Side-chain changes in a nanobody designed against a bacterial immunoglobulin-like domain

An arginine on a loop, just beyond a stretch of exposed β-strands, is the most distinctive residue of this site. The target is a bacterial spore germination immunoglobulin-like domain-containing protein from Streptosporangiales, possibly represented here by a single domain.

Target sequence: MKVPAEQLAGMLHGQVVDPGAQPTHVVHRDEGWTVDVSWEVTGELVDWLAGCWQLEIIADLMGGGETRHPSPPVELTFTPGSGRYTASIPMRGQLAPGTYDLVVNLTTTTAAGTAGALGGFVVISKVTVKE

Starting nanobody sequence: QVQLQESGGGLVQAGGSLRLSCAASGSTISNYLVGWYRQAPGKQRELVAVIFLGVTDYADSVKGRFTISRDNAKNTVYLQMDSLRPEDTAVYYCNAELRPWNYENYWGQGTQVTVSS

Predicted starting complex, target first:
């Protein structure tokens, strides 16, 4: 969905973070690594947003299938007066060893619980999970 | 600023249970990555459990015995510790992190857990 930037605009960023809180593309399966996500919604319409964000990581194994984490997605309510959001998704033990594209998938639901119009995704390419 | 206060530690016999509380003040921590860590004398601090919203994870040494949970209305995170062993003896610390944007990292002062054989 596109609206004029002064009314509503957004950005989405994600990165894999090791147990030392350092960005990386290589993690060990059984260490405390996370996918850290930040997004921002700016503009005049921010205070009129209602509903919740739905956040999940889609792990796409090269040469294999995809899985979703967490399942069900985490839910974050809209923050009045602030358009900035963060999440740190624990991933320890969630992926078998391999090389993945991780898709940070962000959607919304309305106050009525139906699919909202806002959303986006970003891909973290070539994340290697080792033993 | 966030301040974290642990409580619920004490002396317990092996096989017993304790529930630790981490009460936060200053700001709501409902969207923070919250963890319990422990440090025994002469050892490095180690991660015990983490929670982000409803997603939890545990160190292998405590899986099946410890449960982390959150009560957002009380701005408090809990660690239920069952089937306690002498090797669980340590100071337990609560940690709350908020990343990215501006990195925030807060630690409590710790609460002693002592498990007698």
């Amino acid at each position: 969905m596109k609206v004029p930037a002064e009314q509503l605009a957004g950005m989405l960023h994600g990165q894999v973070v090791d147990p030392g809180a350092q960005p990386t593309h290589v993690v060990h399966r059984d260490e405390g690594w996370t996918v850290d996500v930040s997004w921002e919604v700016t503009g005049e319409l921010v205070d009129w947003l209602a509903g919740c964000w739905q956040l999940e990581i889609i792990a796409d194994l090269m040469g294999g299938g995809e899985t979703r984490h967490p399942s069900p997605p985490v839910e974050l309510t809209f923050t009045p007066g602030s358009g900035r959001y963060t999440a740190s998704i624990p991933m320890r033990g969630q992926l078998a060893p391999g090389t993945y594209d991780l898709v940070v998938n962000l959607t919304t639901t309305t106050a009525a619980g139906t699919a909202g119009a806002l959303g986006g995704f970003v891909v973290i390419s070539k994340v290697t999970v080792k033993e | 600023q966030v301040q974290l206060q642990e409580s619920g530690g004490g002396l317990v016999q092996a096989g017993g249970s304790l529930r630790l509380s981490c009460a936060a003040s200053g700001s709501t921590i409902s969207n923070y990555l919250v963890g319990w860590y422990r440090q025994a004398p002469g050892k490095q601090r180690e991660l015990v459990a983490v929670i982000f919203l409803g997603v939890t994870d545990y160190a292998d040494s405590v899986k099946g015995r410890f449960t982390i949970s959150r009560d957002n209305a009380k701005n408090t995170v809990y660690l239920q510790m069952d089937s306690l062993r002498p090797e669980d003896t340590a100071v337990y610390y609560c940690n709350a992190e908020l990343r990215p944007w501006n990195y925030e990292n807060y630690w409590g002062q710790g609460t002693q857990v002592t498990v007698s054989s």

All structures here are predictions, and every outcome is computed from the modelled interface rather than measured. Residues are numbered sequentially along each chain, not by an antibody scheme.

In the starting model, that arginine, target Arg92, forms salt bridges with binder Asp57 and Asp60. The binder's CDR2 loop covers a largely hydrophobic patch around target Val74 and Pro90, while CDR3 lies across the more polar strand surface around target Asp36, Ser38 and Thr86. Each mutant is made from the running best, initially the starting nanobody, and compared with it. All changes are in the binder.

Changing Trp101 to Val in CDR3 is computed to be strongly unfavorable. The tryptophan rests against target Ser38, Glu40, Arg84 and Thr86 and hydrogen-bonds to the backbone of Tyr85. The mutant has no reliable predicted binding position, probably because a short, branched side chain cannot cover the same surface.

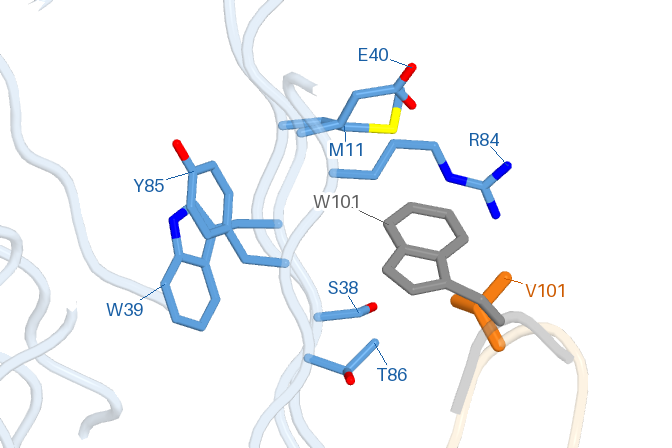
Trp101 to Val, with the old side chain in gray, the new one in orange, and target residues including Ser38, Arg84 and Thr86 in blue. Each close-up shows one of several predicted models, with close polar atoms joined by dashes; a bond that most other predictions lack is treated as absent in the text.

The mutant combining Leu53 to Val in CDR2 with Glu97 to Thr in CDR3 is superior by the score and becomes the running best. Leu53 lies against target Val74 and Leu76, whereas Val53 only grazes Glu75, and binder Phe52 gains contact with target Val74. Neither residue at position 97 makes steady target contact. The smaller valine may let Phe52 settle closer, but neither change is tested alone.

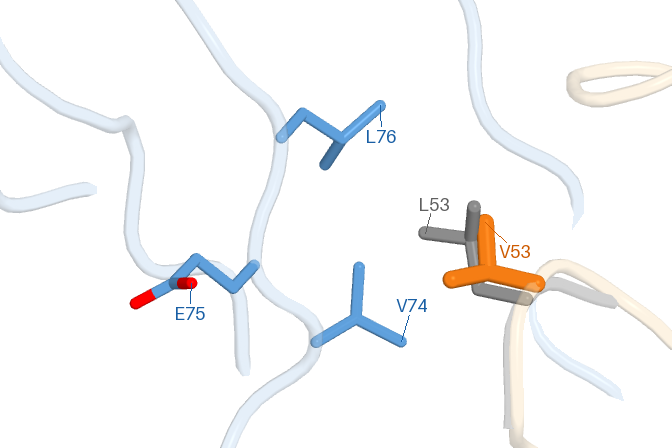
Leu53 to Val, beside target Val74, Glu75 and Leu76.

Leu98 to Thr with Pro100 to Thr is expected to give a much weaker binder. In CDR3, Leu98 only brushes target Thr86, while Pro100 sits against Ser38 and Thr86. The mutant cannot be placed with confidence. Losing proline's rigidity may loosen the loop, though the polar replacement for leucine could also contribute.

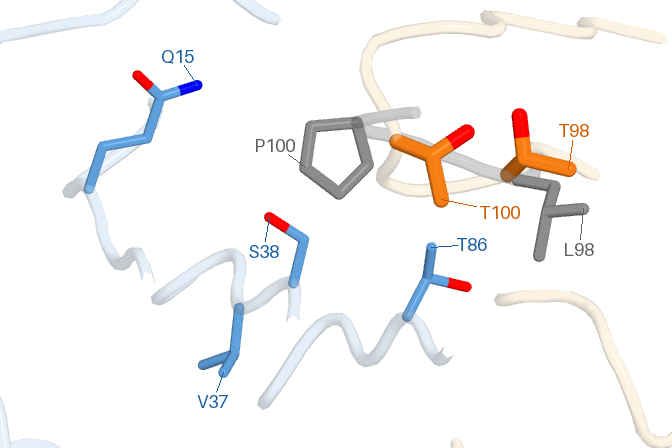
Leu98 to Thr and Pro100 to Thr, overlaid on the earlier pose near target Ser38 and Thr86.

Trp101 to Arg is inferior by the score. In the running best, the tryptophan reaches target Met11 and Trp39 as well as its original partners. Arginine keeps only a glancing contact with Met11, although binder Pro100 gains contact with target Asp36. A long, flexible, charged side chain seems a poor substitute for a flat ring here.

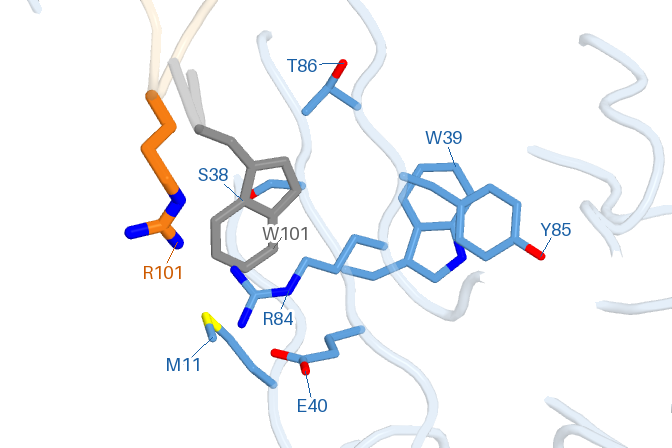
Trp101 to Arg, with target Met11, Ser38, Trp39 and Glu40.

Together, Asp57 to Leu and Arg99 to Lys are computed to be highly unfavorable, and no dependable complex emerges. Asp57 in CDR2 lies against target Arg92, while Arg99 in CDR3 hydrogen-bonds to target Thr34 and forms a salt bridge with Asp36. Leucine removes a complementary charge, and lysine lacks arginine's broad array of hydrogen-bond donors. Either loss could be responsible.

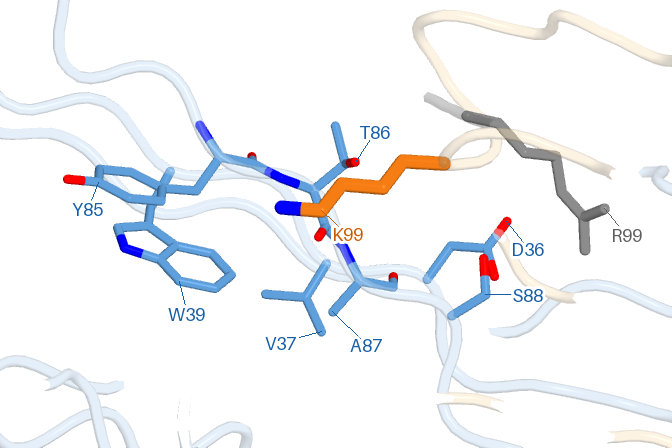
Arg99 to Lys, overlaid on the earlier pose near target Asp36 and Ser88.

A mutant carrying Ala59 to Asp and Pro100 to Tyr is far inferior by the score. Ala59 in CDR2 hardly meets target Arg92, whereas Pro100 rests on target Ser38 and Thr86. The mutant's placement is uncertain. A bulky tyrosine may not fit where proline does, but the added charge at position 59 cannot be excluded as a cause.

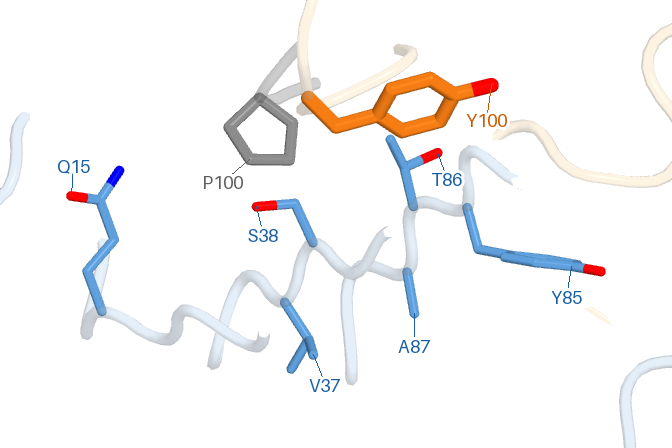
Pro100 to Tyr, overlaid on the earlier pose near target Val37, Ser38 and Thr86.

With Leu33 to Val in CDR1, the nanobody is expected to be a much weaker binder. Leucine contacts target Ser88, and the valine mutant has no convincing docked arrangement. Both residues are hydrophobic, so leucine's extra reach or its shape is probably what counts.

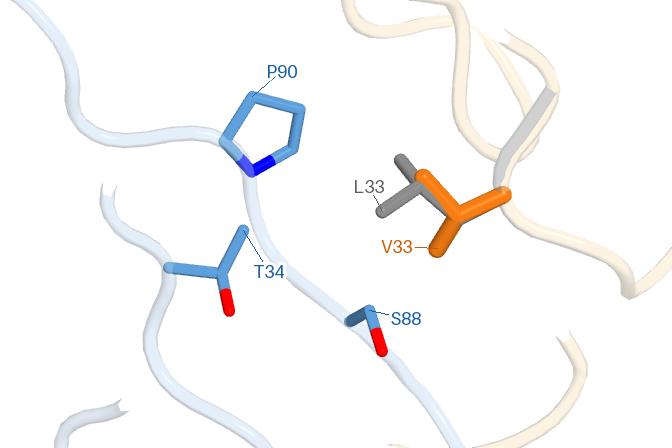
Leu33 to Val, overlaid on the earlier pose near target Thr34, Ser88 and Pro90.

Arg99 to Tyr is computed to be very unfavorable, leaving the binding position unresolved. Tyrosine can hydrogen-bond, but its neutral ring cannot replace the salt bridge to target Asp36, which plausibly explains the loss.

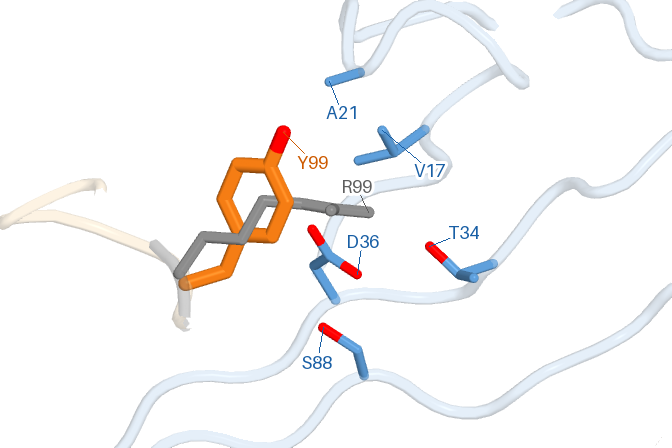
Arg99 to Tyr, overlaid on the earlier pose near target Ala21, Thr34 and Asp36.

Asp57 to Glu is inferior by the score, and by a wide margin. The charge is preserved, yet the mutant has no reliable fit. This suggests that the contact with target Arg92 depends on aspartate's short length and tolerates an extra methylene poorly.

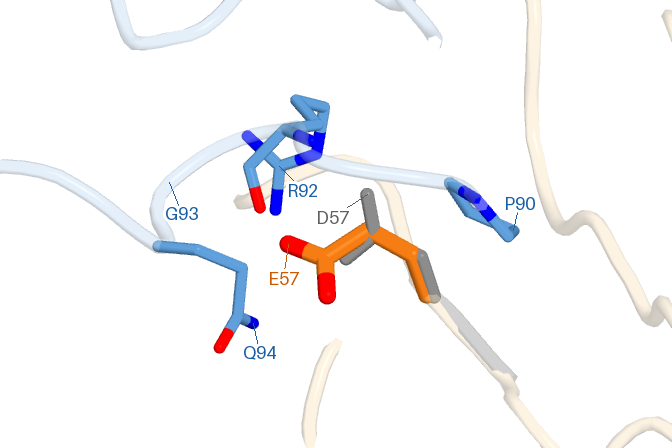
Asp57 to Glu, overlaid on the earlier pose near target Pro90, Arg92 and Gln94.

Changing Arg99 to Val is expected to produce a far weaker binder, with no well-defined complex. Valine can make neither the hydrogen bond to target Thr34 nor the salt bridge to Asp36. Taken with the tyrosine and lysine mutants, this points to a preference for arginine's guanidinium group.

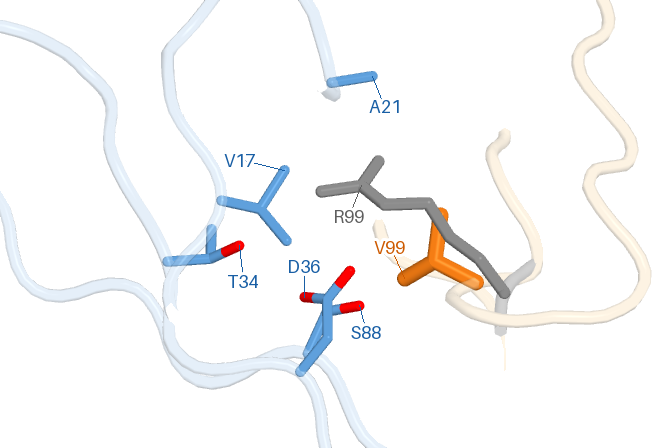
Arg99 to Val, overlaid on the earlier pose near target Thr34 and Asp36.

The pairing of Phe52 to Ser with Tyr103 to Arg is computed to be strongly unfavorable. Phe52 spans target Val74, Ala87, Ser88, Ile89 and Pro90, while Tyr103 in CDR3 merely skims target Ala21. The mutant cannot be positioned reliably. Removing the ring from the hydrophobic patch is the likelier cause, though it is not isolated.

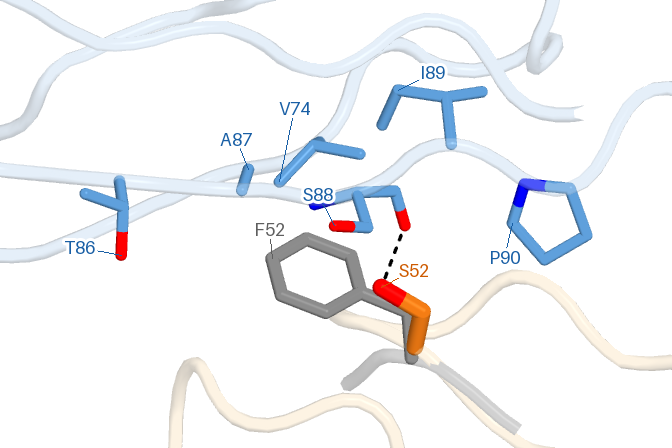
Phe52 to Ser, with target Val74, Ala87, Ile89 and Pro90.

Tyr58 to Gln with Trp101 to Tyr is expected to make a stronger binder, and both changes enter the running best. Position 58 in CDR2 keeps its backbone hydrogen bond to target Arg92. Tyr101 stays against target Ser38, Arg84 and Thr86, but gives up the contacts with Met11, Trp39 and Glu40 and the bond to Tyr85. An aromatic ring apparently preserves what valine and arginine cannot, though the contacts do not explain the gain.

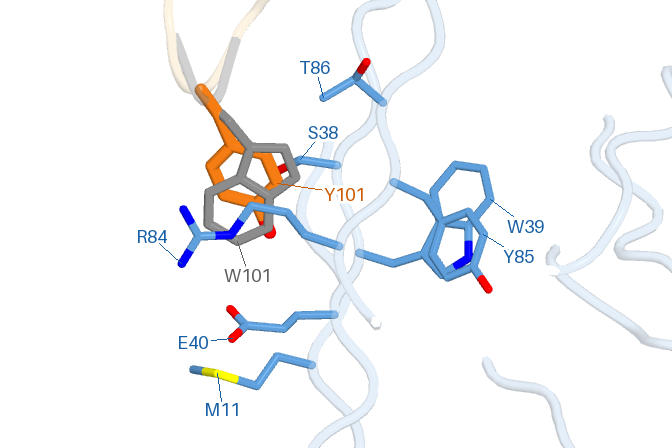
Trp101 to Tyr, with target Ser38, Arg84 and Thr86.

The mutant with Phe52 to His and Ala59 to Met is greatly inferior by the score and has no trustworthy placement. Histidine is smaller and more polar than phenylalanine, so it may suit target Val74, Ile89 and Pro90 poorly. Methionine also adds bulk where alanine only grazes target Arg92.

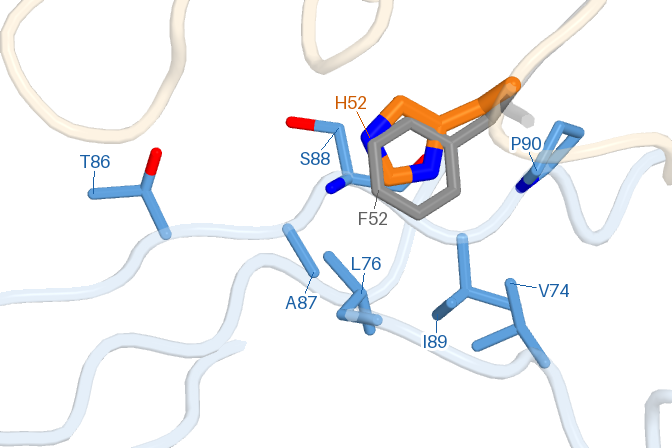
Phe52 to His, overlaid on the earlier pose near target Val74, Ile89 and Pro90.

Combining Phe52 to Ser with Gln58 to Tyr is computed to be highly unfavorable, again without a settled complex. Tyrosine at position 58 makes the same backbone bond to target Arg92 in earlier designs, so suspicion falls mainly on the loss of Phe52's hydrophobic contacts.

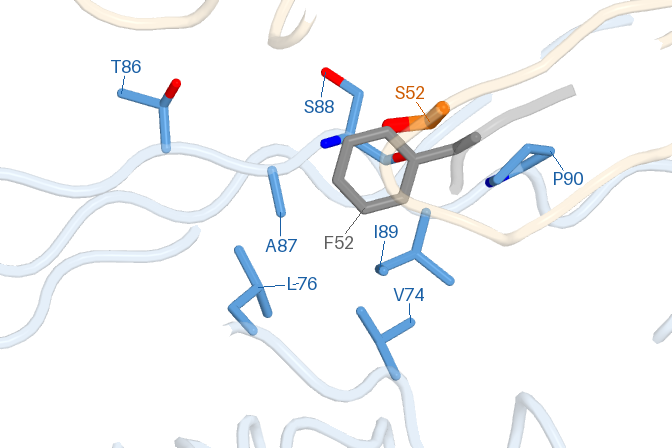
Phe52 to Ser, with target Val74, Leu76, Ile89 and Pro90.

Leu98 to Ile is computed to be favorable and is carried forward. Either side chain only brushes target Thr86, and the contacts shift elsewhere. Target Arg92 loses its salt bridges with binder Asp57 and Asp60 and its backbone hydrogen bond with Gln58. In exchange, binder Leu47 makes a backbone hydrogen bond to Arg92, Asp57 bonds to that arginine's backbone, and Asp60 forms a salt bridge with target Arg29. Isoleucine's branching may adjust how the nanobody sits, but the local contacts do not account for the gain.

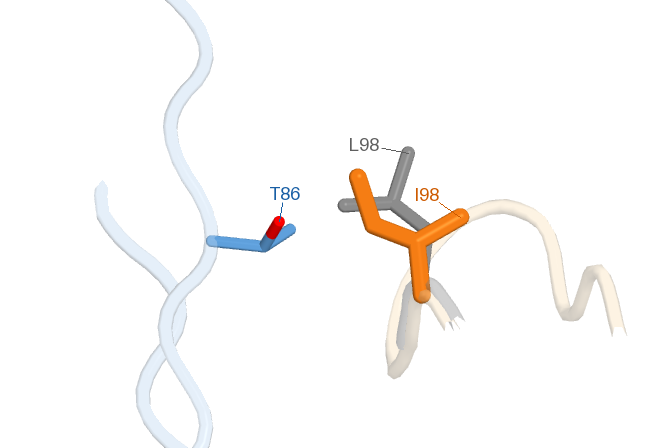
Leu98 to Ile, beside target Thr86.

The overall best design carries Leu53 to Val, Tyr58 to Gln, Glu97 to Thr, Leu98 to Ile and Trp101 to Tyr. It is far superior to the start by the score, and its interface is predicted with confidence.

Final nanobody sequence: QVQLQESGGGLVQAGGSLRLSCAASGSTISNYLVGWYRQAPGKQRELVAVIFVGVTDQADSVKGRFTISRDNAKNTVYLQMDSLRPEDTAVYYCNATIRPYNYENYWGQGTQVTVSS

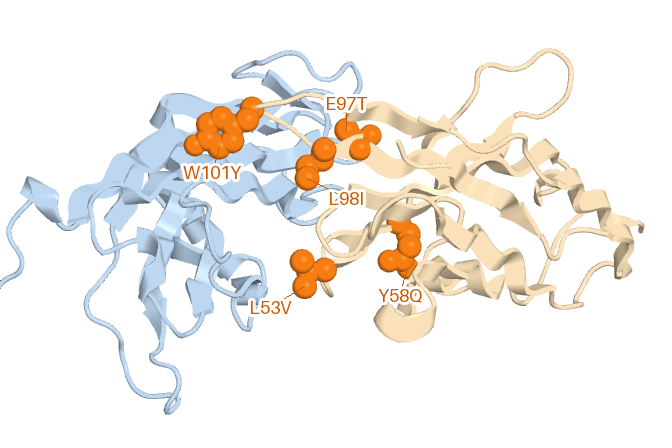
The final complex, with the target in pale blue, the binder in pale orange, and side chains that differ from the start as orange spheres.

Against this target, the predictions favor hydrophobic cover for the patch around Val74 and Pro90, supplied by binder Phe52 with Val50, Val53 and Val55 around it. On the polar strands, they favor binder Arg99 paired with target Thr34 and Asp36, binder Leu33 reaching target Ser88, and an aromatic ring at binder position 101 over target Ser38, Arg84 and Thr86. Beside target Arg92, they favor a short aspartate at binder position 57. Pro100 in the binder also appears worth keeping, although the evidence for it, as for Phe52, comes only from paired changes.

The predictions disfavor small or polar replacements for Phe52, valine or arginine at position 101, and every tested replacement of Arg99. Even conservative changes in length at positions 33 and 57 are costly. The computed gains come from mutants that preserve these central contacts while adjusting ring size or neighboring residues.